Mutations in an antibody Fv against a bacterial cytidyltransferase

Target, a bacterial cytidyltransferase: MFNINQPTVQMMGRYQPWHGGHRELFKQAMKRTGQIAIFVRNMPVNNDNPLKFEEVAEIITEDLTKHNFTIDKDYVIMQVPNIVDITYGRDVGYSITLERLPDEIENISATAIRELWKKEKLKMS

Starting Fv, with VH and VL each numbered sequentially: VH: QVQLQQSGAELARPGASVKLSCKASGYISTLSATQWLKQRPGQGLEWIGAIFTGSGSTKFTQKFKDKATLTADKSSTTAYMQLSSLASEDSAVYYCARTNLRVYALQYWGQGTTLTVSS VL: QAVVTQESALTTSPGETVTLTCRSSTGAVTDDYYVNWVQEKPDHLFTGLIGGSGKRVPGVPARFSGSLIGDKAALIITGAQTEDEAIYFCALRPIFHYVFGGGTKLTVL

Folding the sequences together gives this model.
Amino acid sequence: MFNINQPTVQMMGRYQPWHGGHRELFKQAMKRTGQIAIFVRNMPVNNDNPLKFEEVAEIITEDLTKHNFTIDKDYVIMQVPNIVDITYGRDVGYSITLERLPDEIENISATAIRELWKKEKLKMS
Amino acid sequence: QVQLQQSGAELARPGASVKLSCKASGYISTLSATQWLKQRPGQGLEWIGAIFTGSGSTKFTQKFKDKATLTADKSSTTAYMQLSSLASEDSAVYYCARTNLRVYALQYWGQGTTLTVSS
Amino acid sequence: QAVVTQESALTTSPGETVTLTCRSSTGAVTDDYYVNWVQEKPDHLFTGLIGGSGKRVPGVPARFSGSLIGDKAALIITGAQTEDEAIYFCALRPIFHYVFGGGTKLTVL
């Protein structure tokens, strides 16, 4: 069970959509704390952000379930404002970690996925 | 342990509207949508659309976007589907279903509501 | 307009392995279609069997499994039981809506 009192890694992003690159970051973060809070930045729906929050959450949940992670146990998903800056003071009790992934994973692109979706929608309509 | 209880059978005349309900008992995440489906006699299932309990956000097939209206009452955990301008082809059994997010499956189904449209 | 096609009927015997298939008119069924399998028993009793993750719904017997075989999705019942006589629907979820197949009536004799 996800425990609000335990150490947790925060992941934050638009996830338009979530993809294998985000899943690899999730896996690395799981090694640090054993639980993750996924913050989905709220964006207006447009060409660069075609998904509503619930659709973002569906993709994350289905992908992580396929990879043996369980919602409300290993992670939670939260809608947050469009956060663009992280301000902190002296002596904070947290870290900000940059993860570097292998090049083939780093090349996964949400933009490319969205372009494929536009093609599929045109074929299906 | 989730159960979906749908409203009782409806008899309606052509041109009328009806409002069907689907009440959930037990905990279901607000990230799970309530799906609505239609089954005509001797036919398979046809997906109408869905509503997300938390936001009230909806989606529909093109066929149903002018036929069905989906709403939800978060406080009573009840989803509603209103069908308008009823015709004989609207006679069917209507189901609600919800996703178990832990396996991402349509696990939970209501018992169905039979709608009969006749003069 | 995607059309999802299933066998209309299949007959098997207790103890046999039977495979139900699900094909899309738009091309090969891939992991991105998030295939669900649903069982309908008499008196319109619907239950989910397999989710889009490929996992069994809790309480579903281990004899049920879902997979991709060639360009189709498949529901495999390993060692069919008489109680498995039912109608089985597959549903694909391209781009956040469901498209259901016509259902397969499985008879177990």

None of these antibodies was made or assayed, so every structure and binding effect below is a prediction.

1. VH L101A + VL F96E had a negative predicted effect, and the starting Fv remained the working design. VH L101, in CDR-H3, had packed on target T61 and made a backbone hydrogen bond to target T65. VL F96, in CDR-L3, had rested against target L51 and I59. The variant could not be placed on the target with confidence, so its contacts were unknown. Shortening the leucine and putting a carboxylate beside hydrophobic residues could each have been costly, but their effects were not separated.

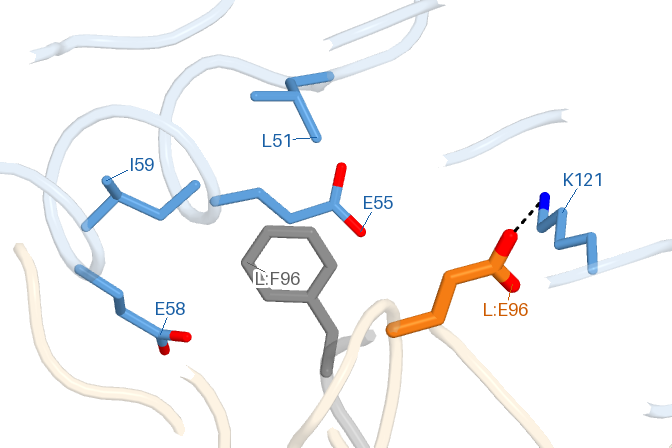
VL F96E near target L51, E55, E58 and I59, with the old side chain in gray, the new one in orange and target residues in blue. Throughout, dashed lines are the polar contacts of just the one model drawn; the description keeps to bonds found in a majority of the models.

2. For VH T53P + VL I95L the predicted effect was positive, and both mutations entered the working design. VH position 53, in CDR-H2, made no lasting contact with the target as either threonine or proline. In CDR-L3, VL I95 had packed on target E120, whereas the leucine only grazed target W117 and E120. A backbone hydrogen bond from VL D31 to target K66 also disappeared. These contacts did not explain the gain. Proline may have stiffened its loop in a useful shape, but neither mutation was tried alone.

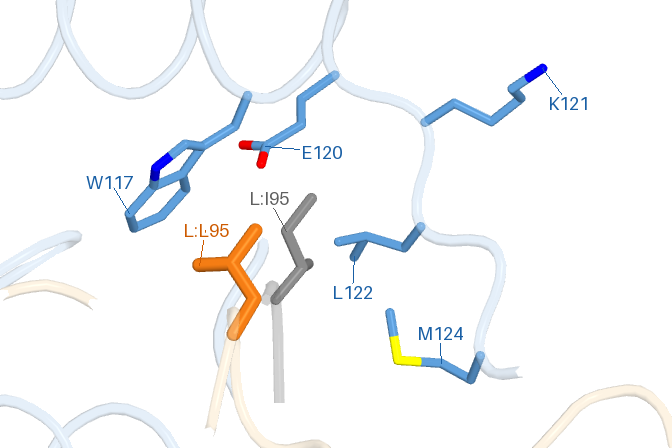
VL I95L with target W117, E120, K121, L122 and M124.

3. VL Y34L gave a positive predicted effect and was carried forward. The tyrosine, in CDR-L1, had packed on target E62, while the leucine packed on both E62 and K66, a helical turn apart. A smaller aliphatic side chain may have fitted better against the hydrocarbon stems of these charged residues. The gain came despite lost packing of VH L101 on target T61, VH Y104 on target T65 and VL D31 on target K66.

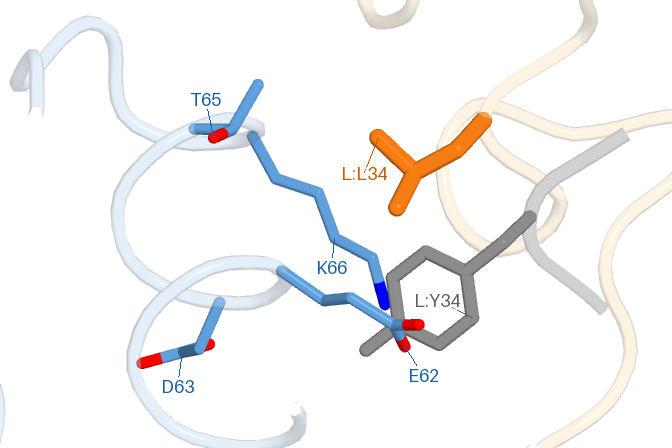
VL Y34L with target E62, D63, T65 and K66.

4. The predicted effect of VH F52G + VL G52D was strongly negative, and neither mutation was kept. In the working design, VH F52 of CDR-H2 packed on target E54, and VL G52 of CDR-L2 just brushed target T65. No reliable binding pose emerged for the variant. Glycine removed the aromatic ring and probably loosened its loop, while aspartate brought another negative charge toward an acidic helix. Either could have been responsible.

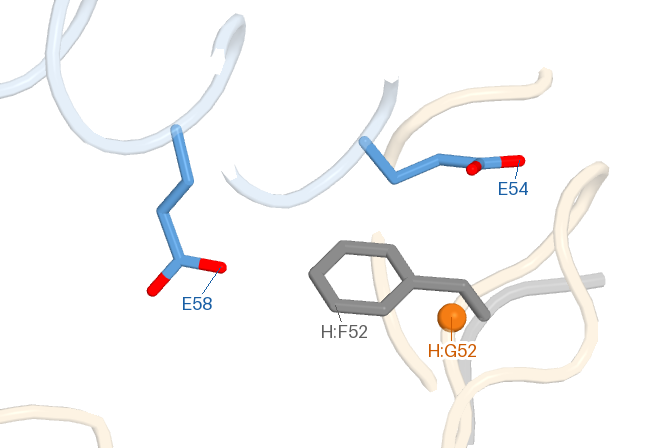
VH F52G with target E54 and E58, the variant overlaid on the working design's pose.

5. VH F52K, tried alone, had a strongly negative predicted effect and was discarded. Like the phenylalanine, the lysine packed on target E54, and it added a salt bridge to target E58. However, nearby VH S55 lost its backbone and side-chain hydrogen bonds to E54, and VL L95 lost the packing it had by then on target I59. The rigid ring probably helped seat CDR-H2 in a way that a flexible lysine could not, even with a complementary charge.

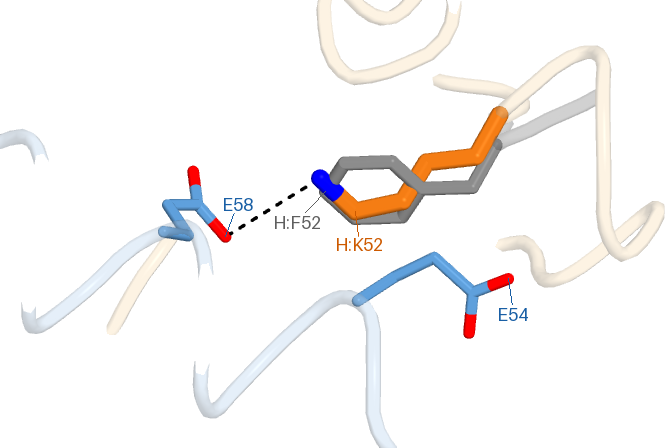
VH F52K with target E54 and E58.

6. With VH L31I the predicted effect was negative, so leucine stayed. Both side chains, in CDR-H1, packed on target F53 and A57. The variant even gained packing of VH S57 on target K52 and VH L101 on target T61, so the contacts did not account for the decline. Isoleucine branches closer to the backbone than leucine does, which may have suited this small hydrophobic patch less well.

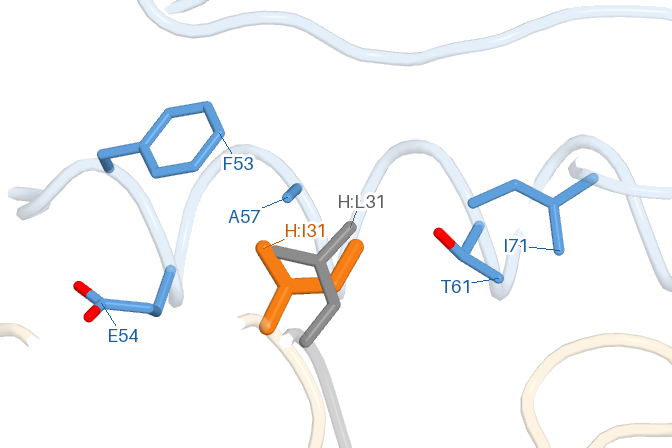
VH L31I with target F53, E54, A57, T61 and I71.

7. VH Y104R was neutral in its predicted effect and left the working design unchanged. The tyrosine, in CDR-H3, had packed on target T61 and E62 and hydrogen-bonded to E62. Arginine formed salt bridges with target E58 and E62, hydrogen-bonded to T61 and packed along T61, E62 and T65. Elsewhere, VH S57 gained a hydrogen bond to target K52, and VL S53 gained packing on target T65 and K66. Against that, VH S55 lost its backbone hydrogen bond to target E54, and target K66 lost its salt bridge with VL D32 and its packing with VL L34. The gains and losses appeared to cancel.

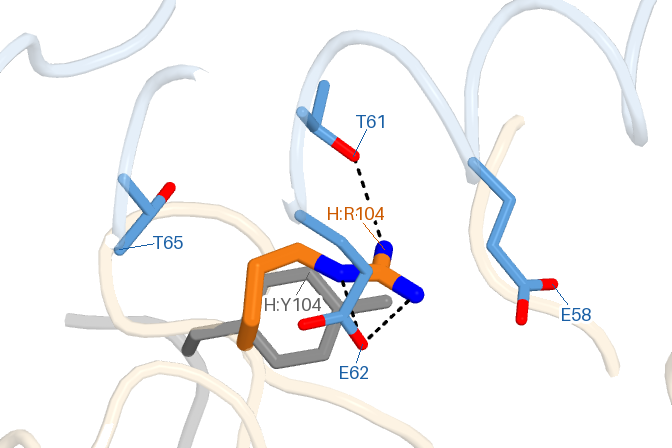
VH Y104R with target E58, T61, E62 and T65.

8. VL G52A made no appreciable difference to predicted binding and was not adopted. Alanine, like glycine, made only glancing contact with target T65. Packing returned between VH L101 and target T61, and between VL D31 and target K66, without a net benefit. This edge of the interface seemed to have room for a methyl group but little use for one.

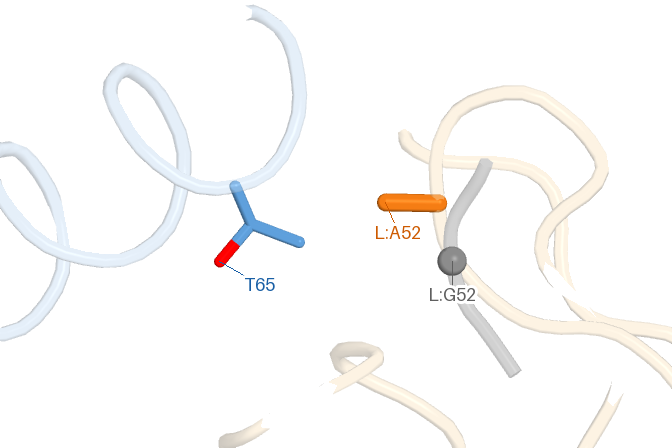
VL G52A with target T65.

9. VH L101F + VL D32E produced a negative predicted effect, and the pair was dropped. VH L101 had been in light contact with target T61 and I71, and the phenylalanine packed on T61. In CDR-L1, VL D32 had held target K66 through a salt bridge and a backbone hydrogen bond, but glutamate scarcely made contact with it. The extra methylene may have put the same charge in the wrong place, although the phenylalanine could also have contributed.

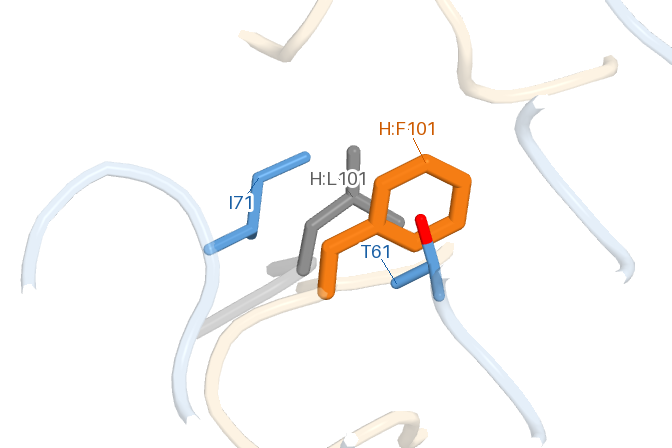
VH L101F with target T61 and I71.

10. The predicted effect of VH T99R was positive, and the variant became the working design. The threonine, at the base of CDR-H3, had no persistent contact with the target. Arginine reached target E58 and formed a salt bridge, and VH L101 gained packing on target I71. The long, positive side chain probably helped because it engaged the acidic helix from a position that had no contact to give up.

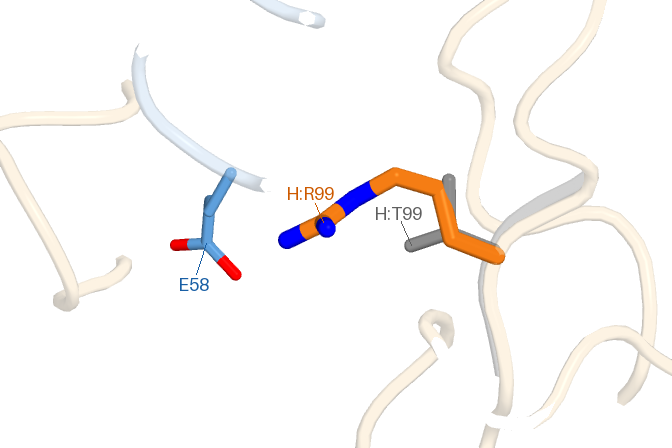
VH T99R with target E58.

11. VH R99Y had a strongly negative predicted effect, and arginine was retained. The salt bridge to target E58 vanished, tyrosine found no stable contact, and the Fv shifted on the target. VH K59 picked up a salt bridge to E58, while VL D31 and VL K55 gained packing on target K66 and T65, respectively. Lost were the backbone hydrogen bond of VH S55 to target E54, the hydrogen bond of VH Y104 to target E62 and the packing of VL L34 on target K66. Together with the threonine result, this suggested that the position needed positive charge and reach, which bulk could not replace.

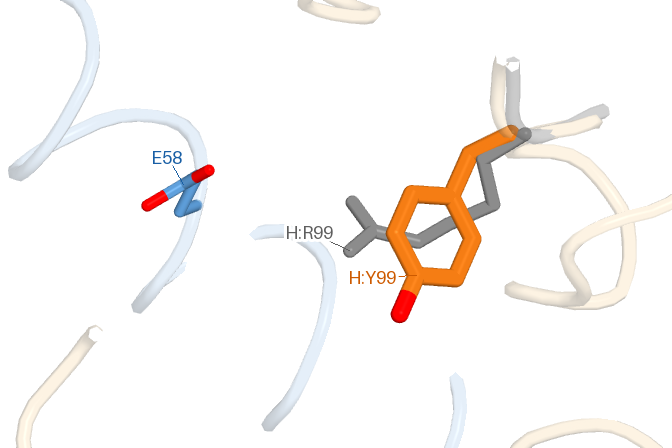
VH R99Y with target E58.

12. For VH Y104I + VL G54K the predicted effect was essentially nil, and the working design stood. Isoleucine packed on target E62 and T65, giving up the tyrosine's packing on T61 and hydrogen bond to E62. VL position 54, in CDR-L2, had no consistent target contact as glycine or lysine. VH R99 gained a salt bridge to target E62, which may have offset the missing hydrogen bond. VL D31 and VL K55 also gained packing on target K66 and T65, respectively.

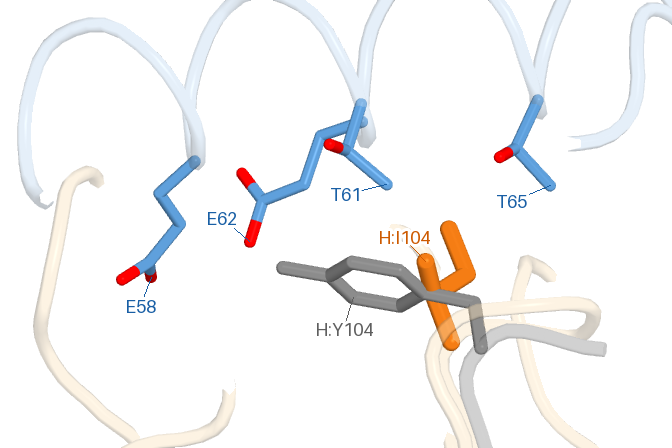
VH Y104I with target E58, T61, E62 and T65.

13. VH L31F + VL L34F was strongly negative in its predicted effect and was set aside. VH F31 kept the leucine's packing on target F53 and A57 and extended to I71 and I77. VL F34 packed on target E62 and K66, as leucine had. The pose shifted, with new hydrogen bonds from VH Y27 to target D72 and from VH S57 to target K52. VH L101 moved from target I71 to T61, and VL L95 came off target I59. One or both rings may have been too bulky to let the Fv settle as before.

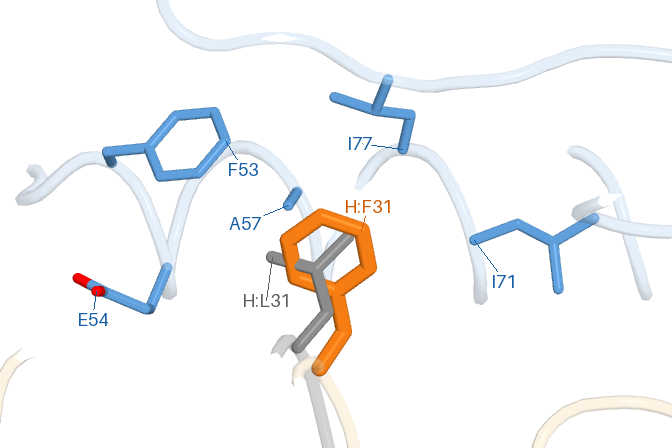
VH L31F with target F53, E54, A57, I71 and I77.

14. VH L31V + VH Y104E had a negative predicted effect, and neither mutation was carried forward. Valine still packed on target F53 and A57. Glutamate packed on target T61, E62 and T65, but replaced the tyrosine's hydrogen bond to E62 with a close approach of like charges. VH R99 gained packing and a salt bridge with target E62, and VH Y27 gained a hydrogen bond to target D72, while VH L101 left target I71. Charge repulsion was a plausible cause, but valine shares the branching of the isoleucine in variant 6 and may have shared its cost.

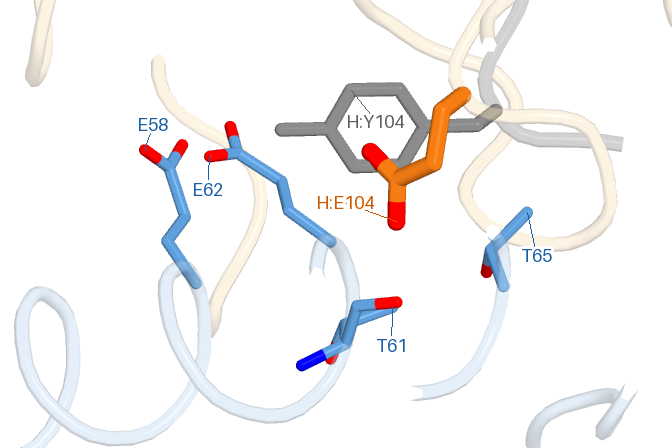
VH Y104E with target E58, T61, E62 and T65.

The best design was variant 10, carrying VH T53P + VH T99R + VL Y34L + VL I95L. Its predicted binding was far better than that of the starting Fv, and its interface was modelled with moderate confidence.

Final Fv: VH: QVQLQQSGAELARPGASVKLSCKASGYISTLSATQWLKQRPGQGLEWIGAIFPGSGSTKFTQKFKDKATLTADKSSTTAYMQLSSLASEDSAVYYCARRNLRVYALQYWGQGTTLTVSS VL: QAVVTQESALTTSPGETVTLTCRSSTGAVTDDYLVNWVQEKPDHLFTGLIGGSGKRVPGVPARFSGSLIGDKAALIITGAQTEDEAIYFCALRPLFHYVFGGGTKLTVL

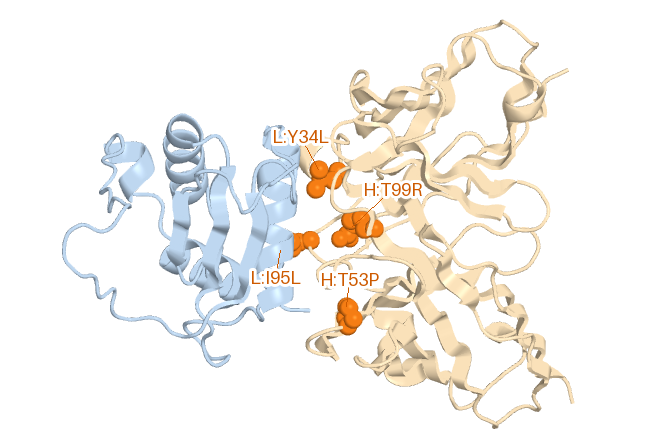
The final complex, with the target in pale blue, the Fv in pale orange and side chains that differ from the start as orange spheres.

Overall, the predictions favored positive charge placed against the target's acidic helix. VH R99 paired with target E58, VL R93 with E58 and E62, and VH K59 with E55, though only position 99 among these was varied. The short acidic VL D32 paired with target K66. Around these salt bridges, the models favored leucine at VH 31 on target F53 and A57, leucine at VL 34 on target E62 and K66, and phenylalanine at VH 52 on target E54, supported by hydrogen bonds from VH S55. VL F96 covered target L51 and I59, and VH L101 lay on target I71, but both were changed only in pairs. VH 104 was more permissive, accepting tyrosine, arginine or, in a double mutant, isoleucine.

The predictions argued against lysine at VH 52, tyrosine at VH 99 and isoleucine at VH 31. Less certainly, because the mutations came in pairs, they disfavored new acidic residues facing the helix, aromatic rings at VH 31 and VL 34, and a longer side chain at VL 32. A new salt bridge was predicted to help when it came without disturbing the neighboring contacts.